# Side-chain recognition between a minibinder and a pectinesterase

Target, a rosid pectinesterase (possibly a single domain): MLVGDGIGKTIITGSKSVGGGTTTFRSATVAAVGDGFIAQDITFRNTAGAKNHQAVALRSGSDLSVFYRCSFEGYQDTLYVHSDRQFYRECNIYGTVDFIFGNAAAVFQNCNIFARNPPNKVNTITAQGRTDANQNTGISIHNSRGFGRLGFETGPELG

Starting minibinder, 86 residues: MEMRLHEHGDVALLAAKIKPKGSDDEDDNIYIFGVIEKNSDGTYSLDLVIMRGNRVITVSIRFVSKEELRRLMLLIVRRIYRLAQR

The two are predicted to dock like this:
Amino acid sequence: MLVGDGIGKTIITGSKSVGGGTTTFRSATVAAVGDGFIAQDITFRNTAGAKNHQAVALRSGSDLSVFYRCSFEGYQDTLYVHSDRQFYRECNIYGTVDFIFGNAAAVFQNCNIFARNPPNKVNTITAQGRTDANQNTGISIHNSRGFGRLGFETGPELG
Amino acid sequence: MEMRLHEHGDVALLAAKIKPKGSDDEDDNIYIFGVIEKNSDGTYSLDLVIMRGNRVITVSIRFVSKEELRRLMLLIVRRIYRLAQR
């Protein structure tokens, strides 16, 4: 179980990417693999830029995992919900392409989803290479807000 | 029933798994995630996410006393457990 001092105050950073010579799976800054992983008030970040392709900030294969008031910050493939049952509450998720993806049964509740400027002017949020909420792989998004190029209220510039 | 509870500051996080009697299928399991927050006025609020197979439902309870929250939690868990036995 990990408890930080708040989003932006406790930050775990990595920079591995497919463009840098690893795999999507191995690029994760943090991998939560034991059952019941809980994190609160922490930022998980992958700093490999958008041109470096798949670069995961957090991968979770932890059954019954919970992330509360966490930030997941990256570009392509930021948050890899790999397997099992996961819950994300009051989290921020930043990315460009497929930045919430995988085969978990994952629920995002009261989250903020920030679309960053992609190299090709196209954003996708969920699923395996589709920009379509109808291709649900067990990802449910409830009472959440989107920012940037998601087609509703524009907040501060996403960079 | 497998259950984890984590308390930190004014928040308690709950994750639980209920395995139905006589079933080995993980898609029959009921998964419960919960957030209990102590509000600034001293009342409590609860959000539950309940998952079974591909179905997800939420339950929200706002601004109740600690005693009322405890009573409501017991009723909800009892109801869910009965449904798992069908």

The site lay on the target's β-strands and adjoining loops. Its hydrophobic residues included Ile38, Leu64, Val66, Tyr68, Phe87 and Val107, with the charged Asp35, Asp63, Arg85 and Arg89 nearby. The binder faced it with five strands.

All structures and outcomes here were computed; no affinity was measured. Each mutant was compared with the reference, the best design up to that point. Mutated residues always belong to the binder, and their contact partners to the target.

## 1. H6R and N54S

His6, on the first strand, rested against Met1 and Ile38, while the loop residue Asn54 had no regular partner. The pair was predicted to be tolerated, and the reference stayed. Arg6 kept both contacts, perhaps because its aliphatic stem could stand in for the ring. Ser54 only grazed Asn136.

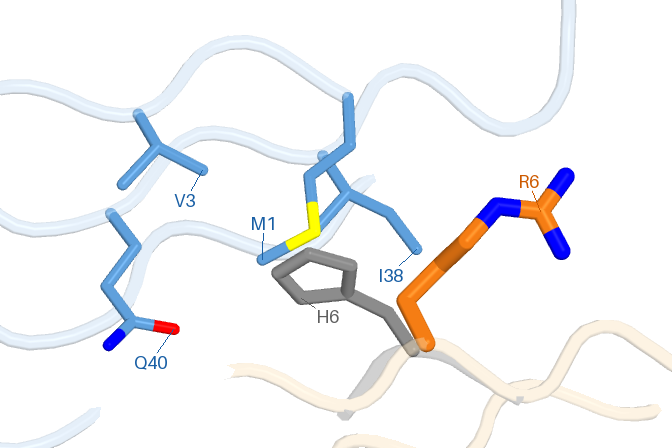
H6R beside target Met1, Val3, Ile38 and Gln40, with the old side chain gray, the new one orange and target residues blue. Each close-up shows one of several predicted models, with close polar atoms joined by dashes; the text goes by what most predictions agree on, which may be fewer bonds.

## 2. E2Q and K17Y

Glu2 and Lys17 both touched Leu64, and Lys17 also formed a salt bridge with Asp63. Predicted affinity was essentially unchanged, so neither mutation was kept. Gln2 had no persistent contact, and Tyr17 retained only Leu64. The salt bridge therefore seemed dispensable, as exposed ion pairs often are.

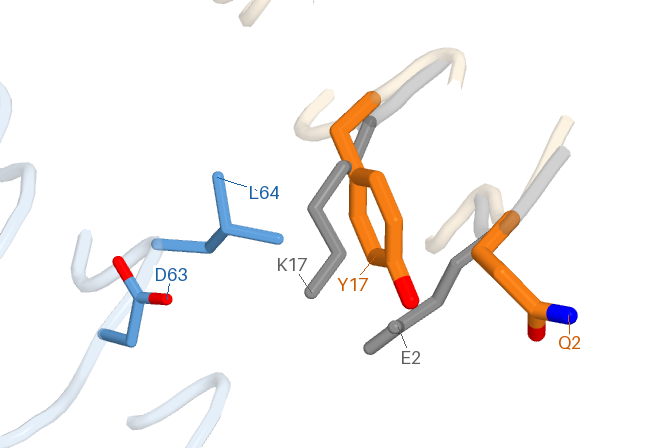
K17Y and E2Q with target Asp63 and Leu64.

## 3. I36V and V56L

Ile36 made no lasting contact with the target; Val56, on the fifth strand, lay against Val107. This mutant was predicted to bind more tightly and became the reference.

Val36 stayed out of the interface, and Leu56 still met Val107. Elsewhere, binder His8 left Gln40, and binder Glu26 lost both a salt bridge to Arg85 and an unfavorable proximity to Asp84. The longer leucine may have fitted its hydrophobic partner better, but neither mutation was tested alone.

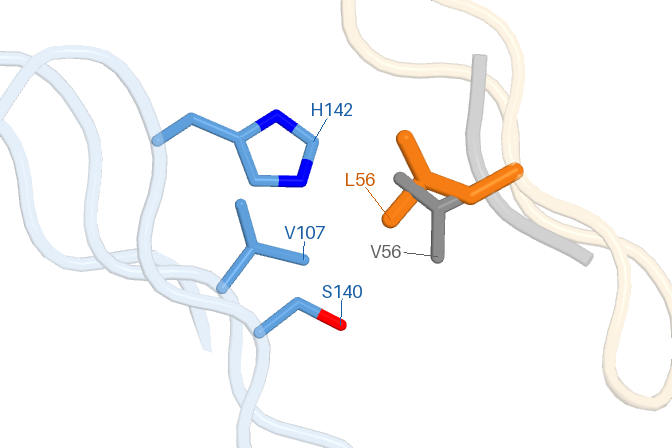
V56L near target Val107, Ser140 and His142.

## 4. F33M and N54E

Phe33, on the third strand, sat among Leu64, Val66, Arg85, Gln86 and Phe87. Asn54 now touched Asn136. The mutations were expected to reduce affinity greatly and were discarded.

Met33 reached the same neighbors, while Glu54 scarcely met Asn136. Binder Lys17 lost Asp63 and Leu64, and binder Met51 lost Val107. A flexible thioether may have filled the space less well than a rigid ring, although the new charge could also have contributed.

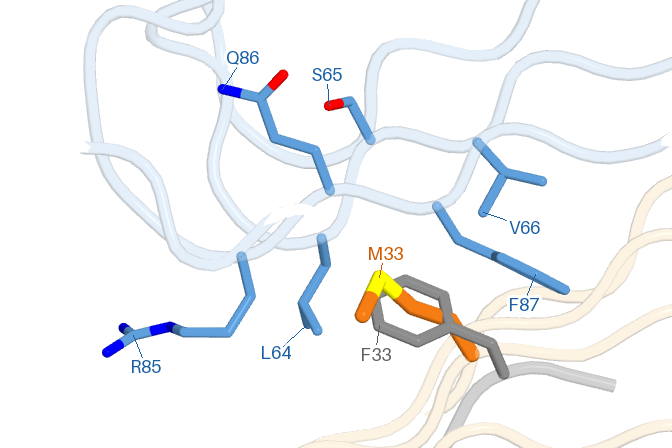
F33M among target Leu64, Ser65, Val66, Arg85, Gln86 and Phe87.

## 5. K17F and V35I

Lys17 paired with Asp63 and touched Leu64; Val35 nestled against Tyr68 and Phe87. The mutant was predicted to bind much more weakly and was set aside.

Phe17 kept only Leu64, as the tolerated Tyr17 had. Suspicion thus fell more on Ile35, which kept Tyr68 but exchanged Phe87 for Arg89. Even one extra carbon may have been too much there.

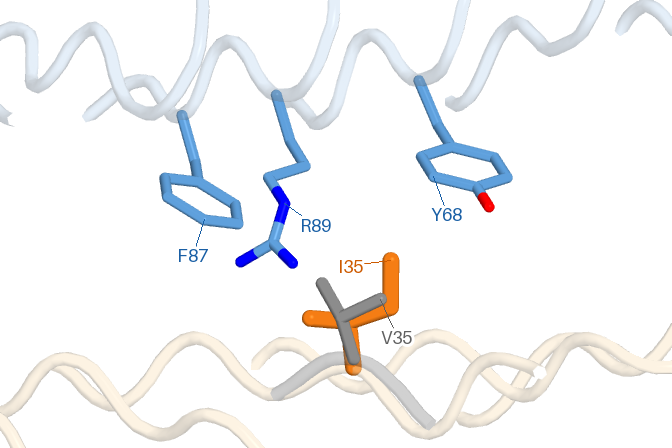
V35I with target Tyr68, Phe87 and Arg89.

## 6. E2K and L13H

Glu2 touched Leu64 and lay near the like charge of Asp35. Leu13, on the second strand, leaned on Tyr68. Together the mutations were predicted to be severely damaging, and the reference stood.

Lys2 gained a salt bridge with Asp35, and His13 reached Ile38, Val66 and Tyr68 while hydrogen-bonding to Gln40. However, binder Ala15 lost Leu64 and binder Val35 lost Phe87. The polar ring may have been costly to bury, or may have displaced neighboring packing.

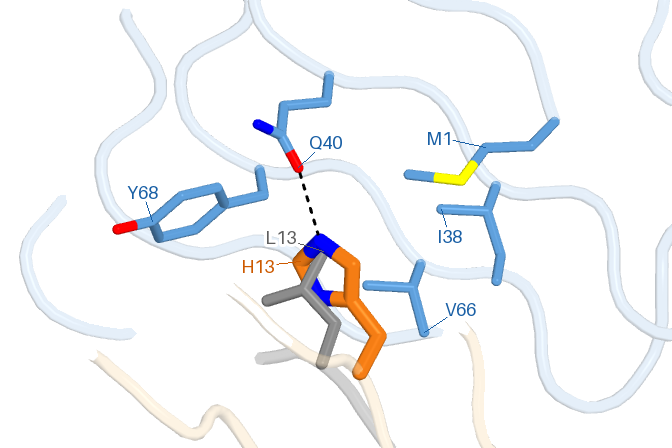
L13H with target Met1, Ile38, Gln40, Val66 and Tyr68.

## 7. V11S and Y31L

Val11 contacted Tyr68, and Tyr31 lay across Leu64 and Arg85. A large drop in affinity was predicted, and the pair was dropped.

Both replacements kept their partners, but binder Phe33 lost Arg85 and binder His6 lost Ile38. Serine offers little nonpolar surface, and leucine lacks a flat ring to lay against arginine; either could have loosened the fit.

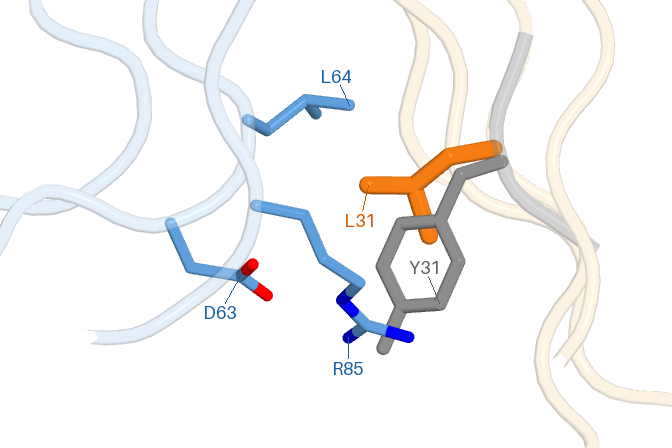
Y31L beside target Asp63, Leu64 and Arg85.

## 8. L13Y and F33Y

Leu13 adjoined Tyr68, while Phe33 occupied the patch around Val66 and Phe87. This mutant was expected to bind far more weakly and was not retained. It could not be placed reliably on the target, so its contacts were unknown. Added bulk at position 13 or a buried hydroxyl at position 33 were plausible causes.

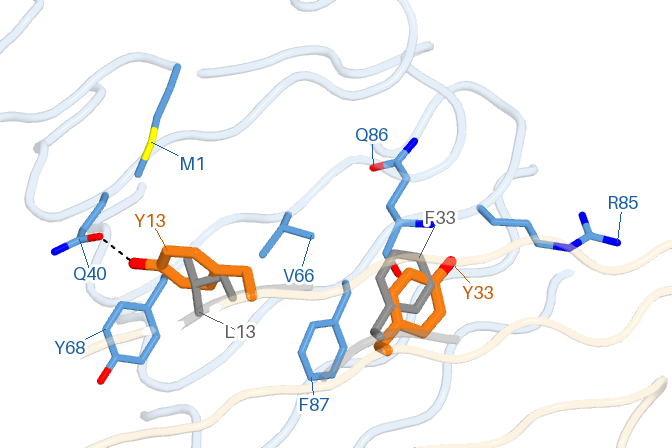
F33Y and L13Y with target Met1, Gln40, Val66, Tyr68, Arg85, Gln86 and Phe87.

## 9. H6F and F33D

His6 touched Met1 and Ile38 and hydrogen-bonded to Gln40; Phe33 covered the patch between Leu64 and Phe87. The combination was predicted to be highly damaging and was abandoned.

Again, no trustworthy binding arrangement emerged. Aspartate would put a small, charged group among largely hydrophobic neighbors, a likely penalty, though phenylalanine at position 6 also could not preserve the hydrogen bond.

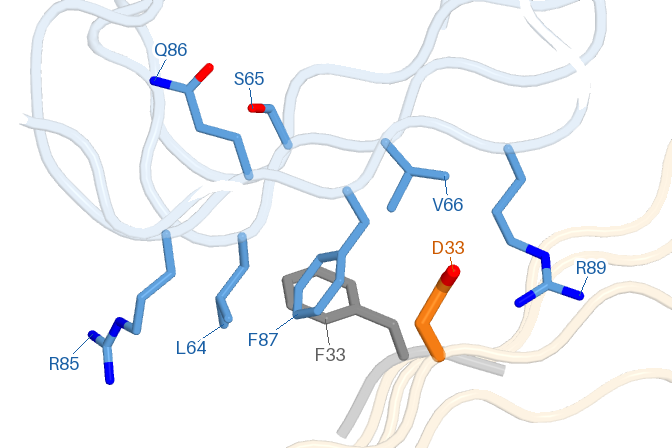
F33D among target Leu64, Ser65, Val66, Arg85, Gln86, Phe87 and Arg89.

## 10. R4S and A16Q

Arg4 lay over Gly36, and Ala16 only brushed Leu64. These mutations were expected to reduce affinity, less drastically than the preceding pair, and were not kept.

Ser4 lost Gly36 and just reached Ile38, while Gln16 remained marginal. Binder Asp27 gained a hydrogen bond to Asn136, evidently without compensating. A long side chain at position 4 may have been needed to reach the target loop.

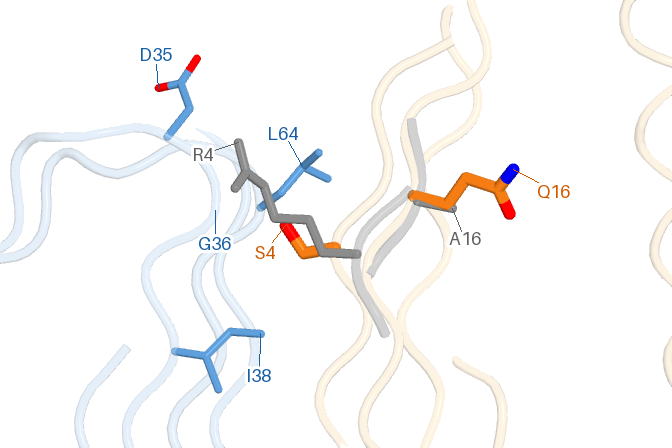
R4S and A16Q near target Asp35, Gly36, Ile38 and Leu64.

## 11. H8T and Y31K

His8 contacted Val3 and hydrogen-bonded to Gln40; Tyr31 rested on Leu64 and Arg85. Much weaker binding was predicted, leaving the reference in place.

The mutant's position on the target was uncertain. Lys31 would have removed a ring and brought positive charge near Arg85. Ring loss would also fit the Leu31 result, but Thr8 could not be excluded as a cause.

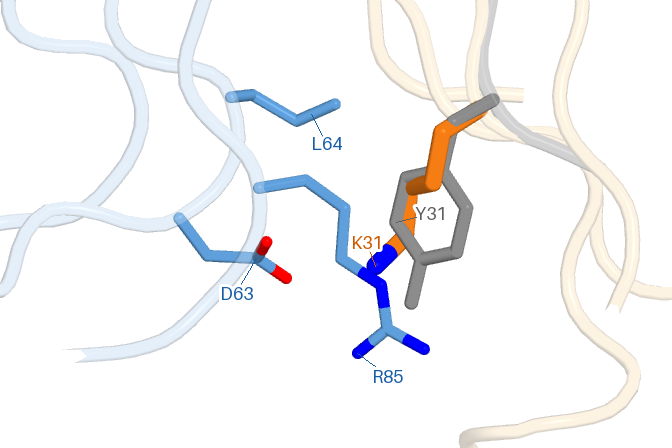
Y31K, laid onto the earlier design's pose, with target Asp63, Leu64 and Arg85.

## 12. E2G and L13M

Glu2 sat against Leu64 and near Asp35, and Leu13 met Tyr68. The mutant was predicted to bind far more weakly and was rejected.

Gly2 hardly touched Leu64. Met13, like His13, extended to Ile38 and Val66 while keeping Tyr68, and binder Ala15 again lost Leu64. The repetition suggested that reaching further from position 13 disturbed the fit, although glycine may also have destabilized the first strand.

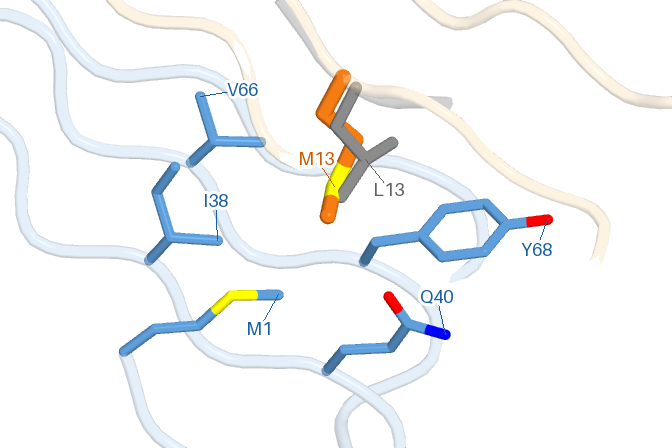
L13M with target Met1, Ile38, Gln40, Val66 and Tyr68.

## 13. V35D and D47Q

Val35 touched Tyr68 and Phe87, and Asp47, on the fourth strand, formed a salt bridge with Arg89. The changes were expected to reduce affinity sharply, and neither survived.

Asp35 of the binder took up a salt bridge with Arg89 but lost both aromatic partners, while Gln47 hydrogen-bonded to that arginine. Relocating the ion pair apparently could not repay the lost hydrophobic contact.

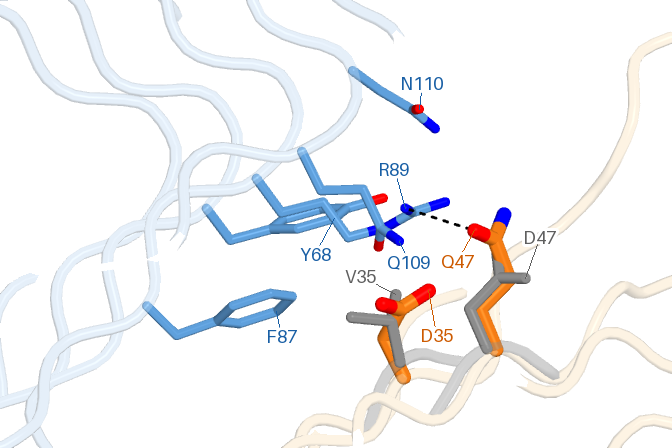
D47Q and V35D with target Tyr68, Phe87, Arg89, Gln109 and Asn110.

## 14. N29D and I57R

Neither Asn29, in a loop, nor Ile57, on the fifth strand, had a regular target contact. The pair was predicted to be advantageous, and this mutant became the reference.

Neither new residue engaged the target, but binder Tyr31 gained packing and a hydrogen bond with Asp63. Any benefit was probably indirect, and the contacts did not reveal which mutation supplied it.

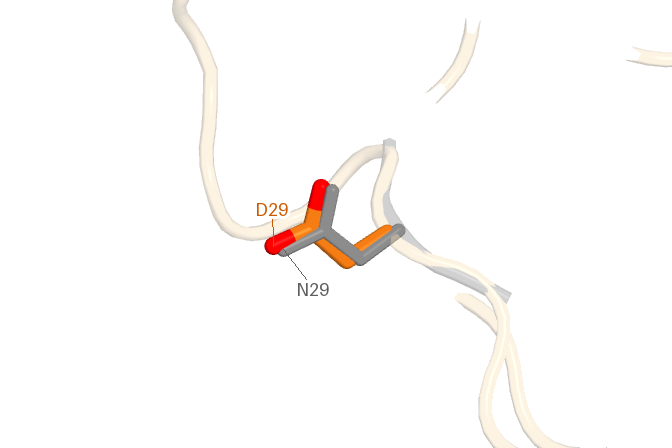
N29D, with no target residue close enough to be drawn.

## 15. A15I and N54S

Ala15 touched Leu64, and Asn54 skimmed Gln135 and Asn136. The mutations were predicted to be strongly damaging and were not adopted.

Ile15 spread across Ile38, Leu64 and Val66, and Ser54 met Gln135. Meanwhile, binder Glu2 lost Leu64, and binder Arg4 lost a hydrogen bond to the backbone of target Asp35. Since N54S had been tolerated earlier, the likelier cause was isoleucine wedging the surfaces apart.

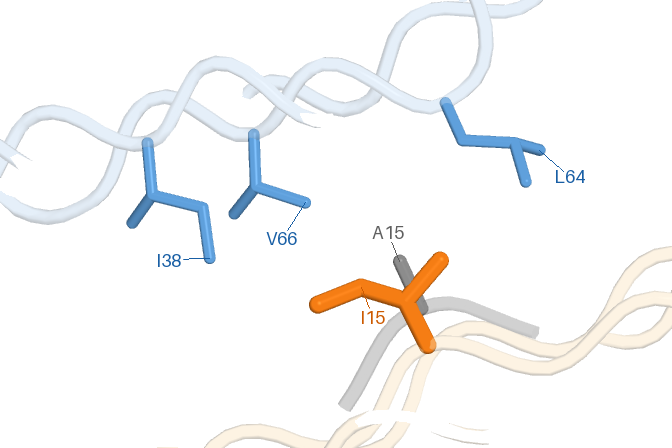
A15I against target Ile38, Leu64 and Val66.

## The resulting design

The best design came from mutant 14. It carried N29D, I36V, V56L and I57R, and was predicted to bind more tightly than the starting minibinder, with a confidently modelled interface.

Final sequence: MEMRLHEHGDVALLAAKIKPKGSDDEDDDIYIFGVVEKNSDGTYSLDLVIMRGNRLRTVSIRFVSKEELRRLMLLIVRRIYRLAQR

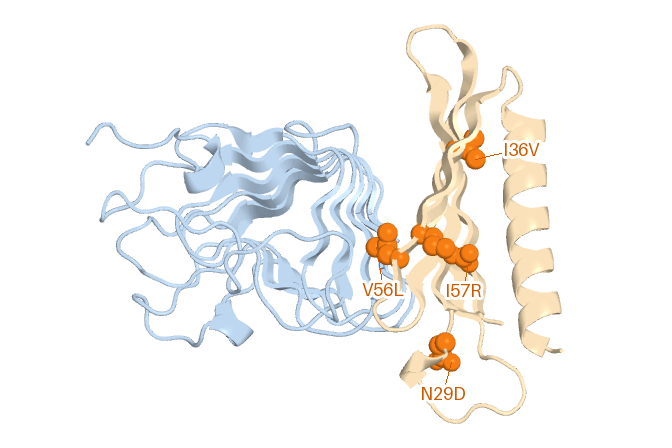
The final complex, with the target pale blue, the binder pale orange and side chains that differ from the start as orange spheres.

## What the predictions favor

Because mutations came in pairs, these preferences remain inferences. The predictions favor a closely fitted hydrophobic center: binder Phe33 over target Leu64, Val66 and Phe87, with binder Tyr31 against Arg85 and Asp63. Around those rings, they favor binder Val11, Leu13 and Val35 at target Tyr68, and a small Ala15 at Leu64. Binder Val49, Met51 and Leu56 covered target Val107, though the first two were never varied.

At the edges, the predictions support keeping binder Arg4 at the target's Asp35–Gly36 loop and binder Asp47 at Arg89. Binder positions 6, 17 and 54 accepted some substitutions.

The changes to avoid are ring loss at binder positions 31 and 33, polar or charged groups in the hydrophobic center, and altered shape or added bulk at positions 13, 15 and 35. Extra contacts and new salt bridges repeatedly accompanied weaker predicted binding, whereas both predicted gains left the central side chains unchanged.